Q: The target is a predicted acetyltransferase from Bacillota, or possibly one domain of it: MDIRFATMNDIDAVTELERRCFPPEEAAEKDSFEKRLTVFPNHFWLLEDSGKLASMINGMTTDIPILRDEMFEDATMHREEGQWQMIFGVATLPEYQKMGCASKLMERVIADVKEQERKGIVLTCKESLIPFYERFGFVNEGKSMSKHGGAVWYDMRLVFEEL

The starting nanobody, numbered sequentially along its chain, is: QVQLQESGGGLVQPGGSLRLSCAASGSTSGILAMGWYRQVPGKERELVATINSDGIEQFADSARGRFTISRGNAKNTVYLQMNNLKPEDTAVYYCWSYNALVKSGDTWGQGTQVTVSS

The two are predicted to dock like this:
Amino acid sequence: MDIRFATMNDIDAVTELERRCFPPEEAAEKDSFEKRLTVFPNHFWLLEDSGKLASMINGMTTDIPILRDEMFEDATMHREEGQWQMIFGVATLPEYQKMGCASKLMERVIADVKEQERKGIVLTCKESLIPFYERFGFVNEGKSMSKHGGAVWYDMRLVFEEL
Amino acid sequence: QVQLQESGGGLVQPGGSLRLSCAASGSTSGILAMGWYRQVPGKERELVATINSDGIEQFADSARGRFTISRGNAKNTVYLQMNNLKPEDTAVYYCWSYNALVKSGDTWGQGTQVTVSS
């Protein structure tokens, strides 16, 4: 299995993976992915199995210390020098679930963000996934103000050691 | 406000080349990306090529290997070099910018016609 950054060539594959993994009210649309791939493709990680897209993680960087709902649809909020890596989604094809794909990809994301010397990573997740993120060292910060997709979210934060 | 001025379109033979230019003026300090889209009558506008503020380039499949995109150093100008042009490249080409200081993000040029014909 190989990990790489996305390009615009991947837009149909990432859009389809998103649709398969999230309910319609939560899933990002193709035109949102077009903006993300244009603005911050270097924060769009893909895991492939023999050329087949199995898992993806993407998000912007920013100095805003919490994930806000408008970030999902407004790529102009991206700041490449920002101290926080936001994660908009962790998506793994159903046939690849329980194979460690999401964990392998998240470990690469954490390594890359640390190498970029950022303060840490911020995401929101549903309650059932809190233990999954806690295994990587994310801390549960409680219920989020986020209303994305009409769901209940929890704010999760991974903070790296000071320099 | 950002204004975009395109130039360089025209009529060219199949296999020929054209170079499009676009200059941005106004509130250019917030530009996150610039590039080119094209539109064939009756179809939706489609991405051709973009370059972001970090210099990362993106191309549609139809443009890859034939087109190159670049930005001027100290200028807010983007160039599209189009080589080995085909009749299916015939379209109106729009300069595009994506800018944190523009309320919708997007700004479009007026468009320049590219026609590839015998």
């Amino acid at each position: 299995m190989d990990i790489r950054f996305a390009t615009m060539n991947d837009i149909d594959a990432v859009t389809e993976l998103e649709r398969r993994c999230f309910p319609p009210e939560e899933a990002a649309e193709k035109d949102s992915f077009e903006k993300r791939l244009t603005v911050f493709p270097n924060h769009f990680w893909l895991l492939e199995d023999s050329g087949k897209l199995a898992s993806m993680i993407n998000g912007m960087t920013t100095d805003i210390p919490i994930l806000r709902d408008e970030m999902f649809e407004d790529a102009t909020m991206h700041r490449e020098e920002g101290q926080w890596q936001m994660i908009f989604g962790v998506a793994t094809l159903p046939e690849y679930q329980k194979m460690g794909c999401a964990s392998k990809l998240m470990e690469r994301v954490i390594a890359d963000v640390k190498e970029q010397e950022r303060k840490g990573i911020v995401l929101t997740c549903k309650e059932s996934l809190i233990p999954f993120y806690e295994r990587f060292g994310f801390v549960n910060e409680g219920k989020s103000m986020s209303k994305h997709g009409g769901a209940v979210w929890y704010d999760m934060r991974l903070v790296f050691e000071e320099l | 406000q950002v204004q975009l001025q395109e130039s360089g379109g025209g009529l060219v033979q199949p296999g020929g080349s054209l170079r499009l230019s676009c200059a941005a003026s106004g509130s250019t300090s917030g530009i996150l990306a610039m590039g080119w889209y094209r539109q064939v009558p009756g179809k939706e506008r489609e991405l051709v090529a973009t370059i972001n503020s970090d210099g990362i380039e993106q191309f549609a499949d139809s443009a890859r290997g034939r087109f190159t995109i670049s930005r001027g150093n100290a200028k807010n100008t983007v160039y599209l070099q189009m080589n080995n042009l085909k009749p299916e490249d015939t379209a109106v080409y729009y300069c595009w910018s994506y800018n944190a200081l523009v309320k919708s993000g997007d700004t479009w040029g007026q468009g320049t016609q590219v026609t590839v014909s015998s």

A: The structures and binding effects described here, however plausible, are computed rather than measured.

Q: The first step mutates binder Ile56 to Leu in CDR2, where isoleucine rests against target Pro41 and Asn42. What happens?

A: Predicted binding is much weaker, and no reliable pose emerges. The side chains are equal in size, so this target loop probably favors isoleucine's branching.

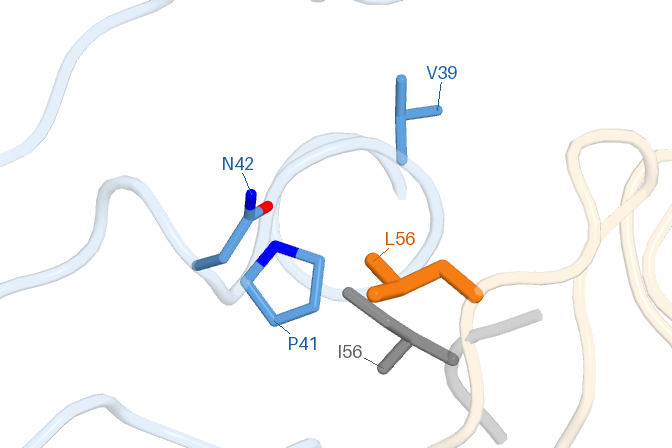
Ile56 to Leu beside target Val39, Pro41 and Asn42, with the old side chain gray, the new one orange and target residues blue. Throughout, dashed lines are the polar contacts of just the one model drawn; the discussion ignores those that don't recur across predictions.

Q: What about Thr50 to Arg in CDR2? The threonine lies against target Thr38.

A: Predicted affinity falls sharply, and the binder cannot be placed with confidence. A long, charged arginine may not fit so close to the target helix.

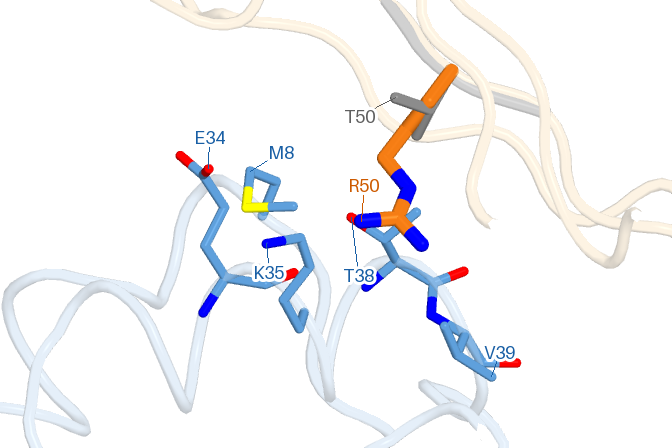
Thr50 to Arg, overlaid on the earlier pose, near target Glu34, Lys35 and Thr38.

Q: In CDR3, Tyr98 touches target Lys35, Val39, Ala75 and Thr76. How does Tyr98 to Arg fare?

A: It is predicted to destabilize the complex greatly, leaving the pose uncertain. Arginine likely lacks the ring's fit, and target Lys35 may repel it.

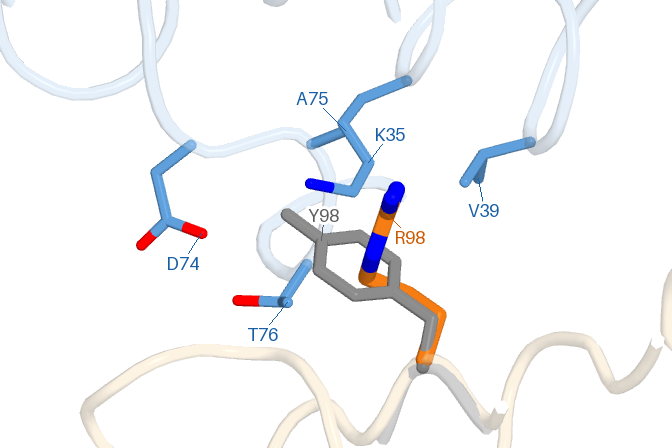
Tyr98 to Arg, overlaid on the earlier pose, among target Lys35, Val39, Ala75 and Thr76.

Q: Binder Glu57 makes no steady contact with the target. What does Glu57 to Ile do?

A: Predicted binding is stronger, making this the best design so far. Isoleucine has no steady partner either, so contacts do not explain the gain.

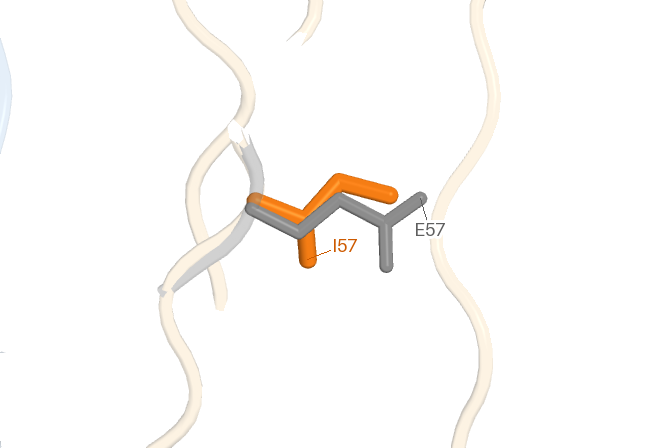
Glu57 to Ile, with no target residue close enough to draw.

Q: Binder Gln58 lies against target Met8 and hydrogen-bonds to the backbone of Met8 and Leu37. With Ile57 kept, what follows from Gln58 to Met?

A: The predicted effect is strongly negative, with no dependable pose. Methionine has similar reach but no amide, which suggests that the backbone bonding matters.

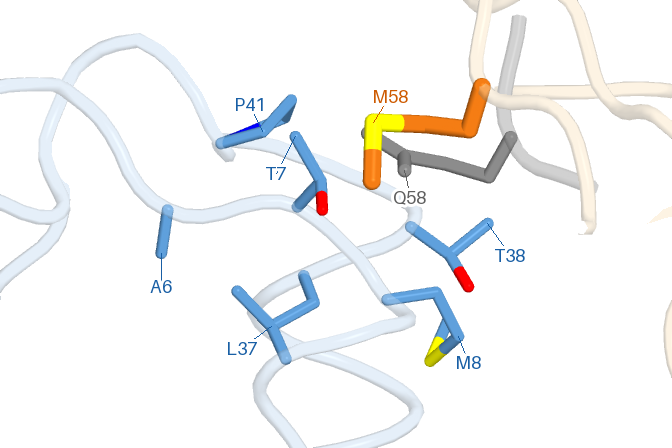
Gln58 to Met beside target Met8, Leu37 and Thr38.

Q: And Ala100 to Ser in CDR3, where alanine only grazes target Thr76 and Arg79?

A: Predicted affinity rises, and Ser100 joins Ile57 in the best design so far. Serine sits against target Thr76, perhaps because its small hydroxyl adds enough reach to meet this polar loop.

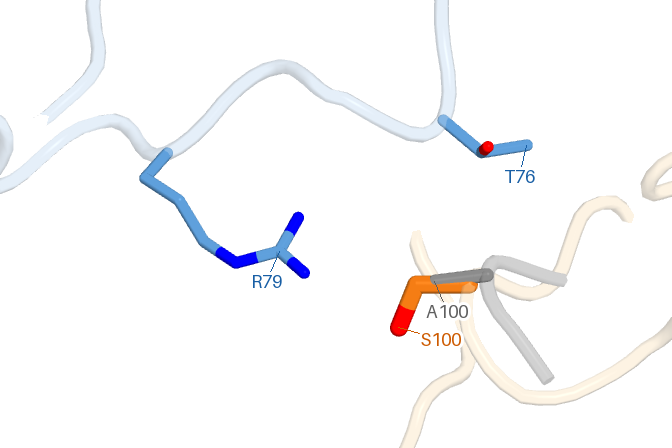
Ala100 to Ser near target Thr76 and Arg79.

Q: The next step combines binder Tyr98 to Phe, Ser100 to Ala and Asp106 to Asn. Tyr98 here also hydrogen-bonds to the target's Ala75 backbone, Ser100 touches Thr76, and Asp106 forms a salt bridge with target Lys35. What is the result?

A: The variant is inferior by the score and is dropped. The pose shifts: Phe98 meets target Glu34, Lys35 and Thr38, Ala100 makes only glancing contact, and Asn106 hydrogen-bonds to Glu34. Some contacts appear elsewhere, but binder Leu32 loses Thr76 and binder Tyr37 loses Glu34. Removing the tyrosine hydroxyl and the salt bridge may let CDR3 slide, though no single mutation can be blamed.

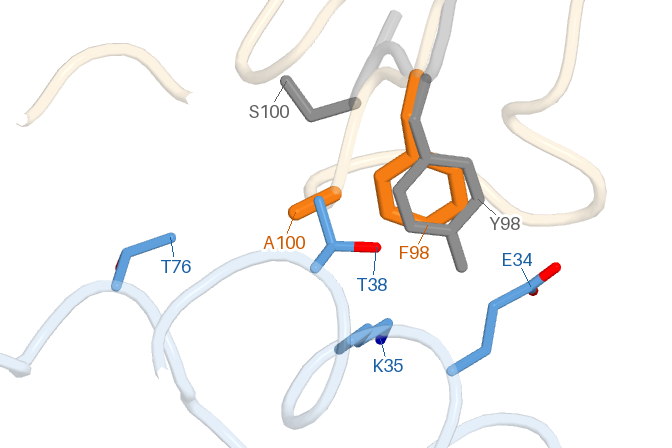
Tyr98 to Phe and Ser100 to Ala near target Glu34, Lys35, Thr38 and Thr76, with the old binder overlaid on the new pose.

Q: What about binder Thr50 to Tyr, Gln58 to Leu and Trp96 to Tyr together? Thr50 touches target Thr38, Gln58 bonds to the target backbone, and Trp96 covers target Lys35 and Thr38.

A: Predicted binding is far weaker, and no convincing pose is found. Crowding at position 50, the missing amide at 58 and a smaller ring at 96 could each contribute.

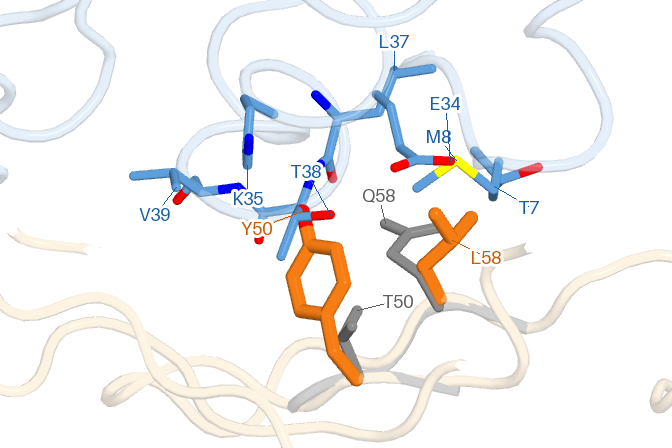
Gln58 to Leu and Thr50 to Tyr, overlaid on the earlier pose, near target Met8, Leu37 and Thr38.

Q: Binder Tyr98 spans the target helix at Lys35 and Val39 and the one at Ala75 and Thr76. How does Tyr98 to Gln do?

A: Predicted affinity falls steeply, with the binder's placement unresolved. Glutamine can hydrogen-bond, but probably cannot replace a broad ring lying across both helices.

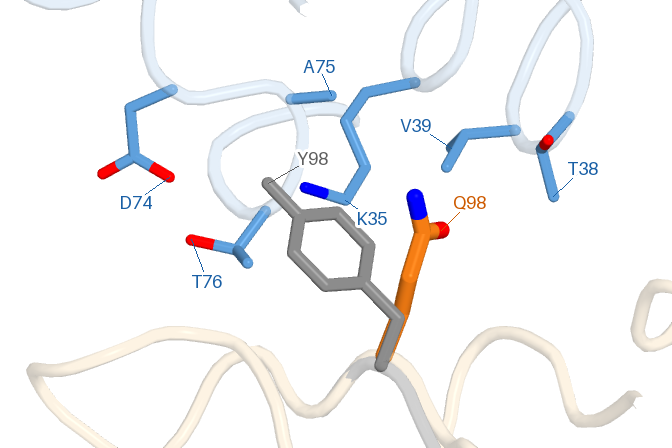
Tyr98 to Gln, overlaid on the earlier pose, among target Lys35, Val39, Ala75 and Thr76.

Q: In CDR2, Asp54 sits near target Glu80, which is also negatively charged. What comes of Asp54 to Gln?

A: It is predicted to stabilize the complex, and is carried forward. Gln54 lies against Glu80 and hydrogen-bonds to target Asn42 and the Val39 backbone. A neutral amide likely relieves repulsion while supplying hydrogen-bond donors.

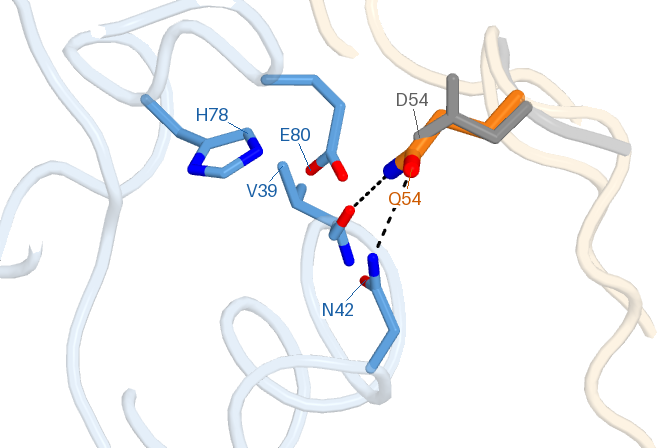
Asp54 to Gln beside target Val39, Asn42 and Glu80.

Q: And Leu32 to Gln in CDR1, where leucine leans on target Thr76?

A: That is far inferior by the score. Gln32 keeps the contact and hydrogen-bonds to the backbone of target Thr76 and His78, while binder Gln54 loses its bond to Val39. The new bonds may not repay the cost of stripping water from a polar group.

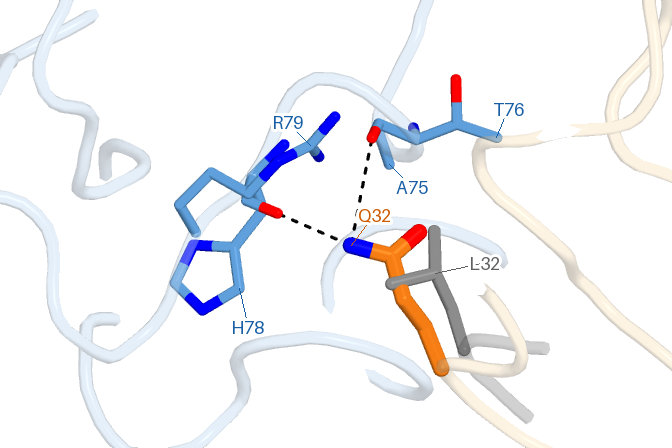
Leu32 to Gln near target Thr76 and His78.

Q: Another step combines binder Ile57 to Pro, Asn99 to Ser and Lys103 to Ser. Asn99 just brushes target Thr76, and the others have no lasting contact. How does it compare?

A: The predicted effect is positive, and all three enter the best design so far. Their own contacts are unchanged, but binder Leu32 gains contact with target Val39, and Ser100 settles against Thr76. Binder Asn52, Gln54 and Gln58 each lose a hydrogen bond to the target backbone. The benefit may come indirectly through loop shape, and cannot be assigned to one mutation.

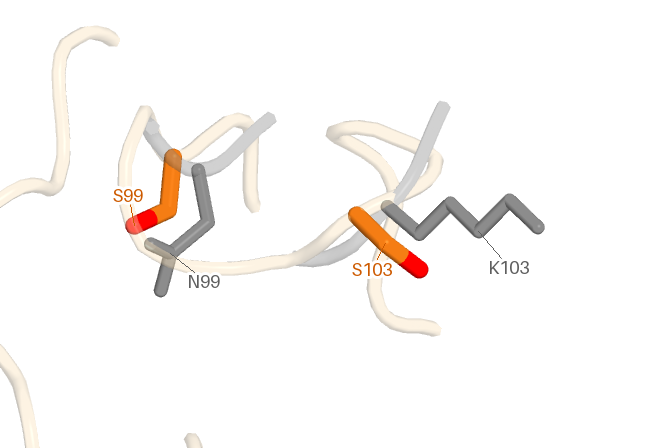
Asn99 to Ser and Lys103 to Ser, with no target residue close enough to draw.

Q: Binder Tyr98 still touches target Lys35, Val39, Ala75 and Thr76. What does Tyr98 to Gly give?

A: Much weaker predicted binding. Glycine scarcely reaches Thr76, binder Trp96 loses Lys35, and Ser100 loses Thr76, although Gln58 picks up target Pro41. The ring seems to support its neighbors' contacts as well as its own.

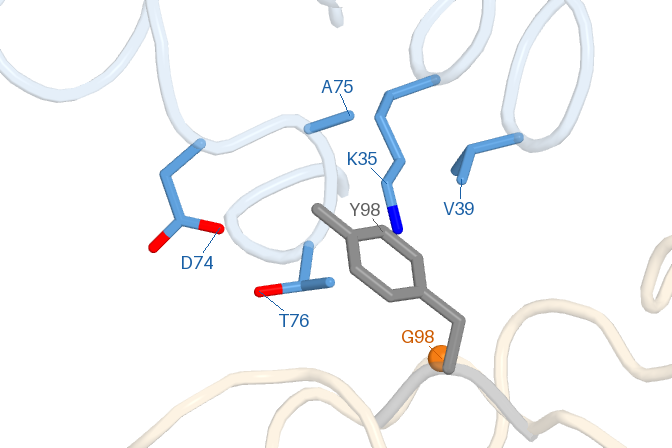
Tyr98 to Gly among target Lys35, Val39, Ala75 and Thr76.

Q: And Tyr98 to Lys, starting from those same tyrosine contacts?

A: The predicted effect is heavily negative, and no trustworthy pose results. A slender, flexible chain probably covers this patch poorly, and it brings positive charge near target Lys35.

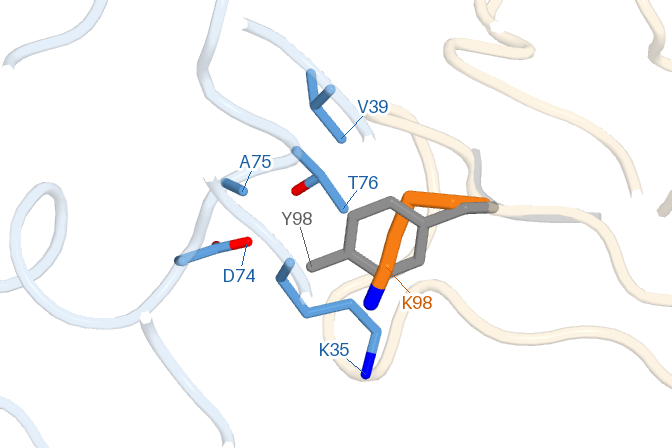
Tyr98 to Lys, overlaid on the earlier pose, among target Lys35, Val39, Ala75 and Thr76.

Q: What about binder Thr50 to Val, at the contact with target Thr38?

A: Predicted affinity is essentially unchanged, so threonine stays. Valine keeps the Thr38 contact, while binder Asn52 gains packing against target Val39 and binder Arg64 loses its hydrogen bond to target Asn9. Compact shape appears to matter more here than the hydroxyl.

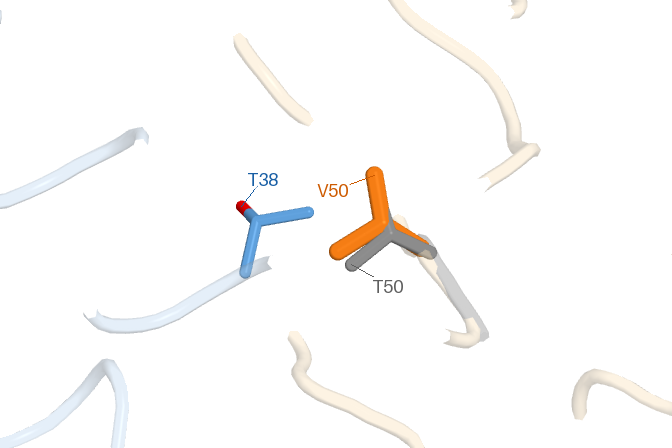
Thr50 to Val beside target Thr38.

Q: Which design is best overall?

A: The one carrying Asp54 to Gln, Glu57 to Pro, Asn99 to Ser, Ala100 to Ser and Lys103 to Ser. Its predicted binding is far stronger than the starting nanobody's, and its interface is modelled with confidence: QVQLQESGGGLVQPGGSLRLSCAASGSTSGILAMGWYRQVPGKERELVATINSQGIPQFADSARGRFTISRGNAKNTVYLQMNNLKPEDTAVYYCWSYSSLVSSGDTWGQGTQVTVSS

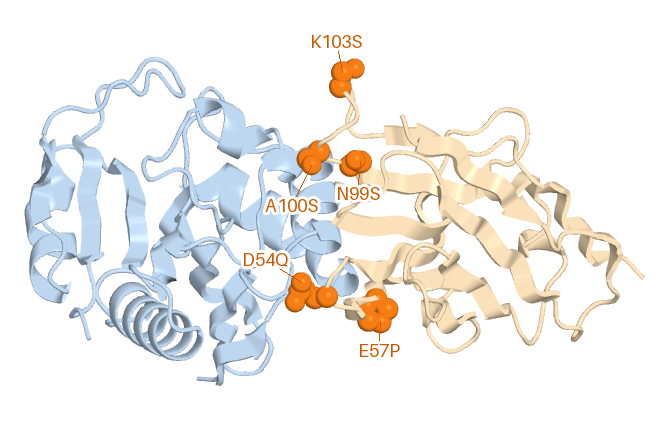
The final complex, with the target pale blue, the binder pale orange and side chains that differ from the start as orange spheres.

Q: What does this target want from a binder?

A: The predictions favor an aromatic core, with binder Tyr98 bridging target Lys35, Val39, Ala75 and Thr76, and Trp96 alongside. Around it they favor nonpolar Leu32, a compact threonine or valine at 50, isoleucine's shape at 56, and the Gln58 amide bonded to the target's Met8 backbone. At the edges they prefer neutral Gln54 beside target Glu80 and small, polar Ser100 beside Thr76. Binder Tyr37, Leu47, Asn52 and Arg64 also make contacts, but no step tests them.

They disfavor replacing the ring at 98 with a flexible chain or glycine, adding bulk at 50, removing the amide at 58, or leaving a negative charge at 54. Extra hydrogen bonds need not raise predicted affinity, as Gln32 shows, while changes at positions with little target contact sometimes do.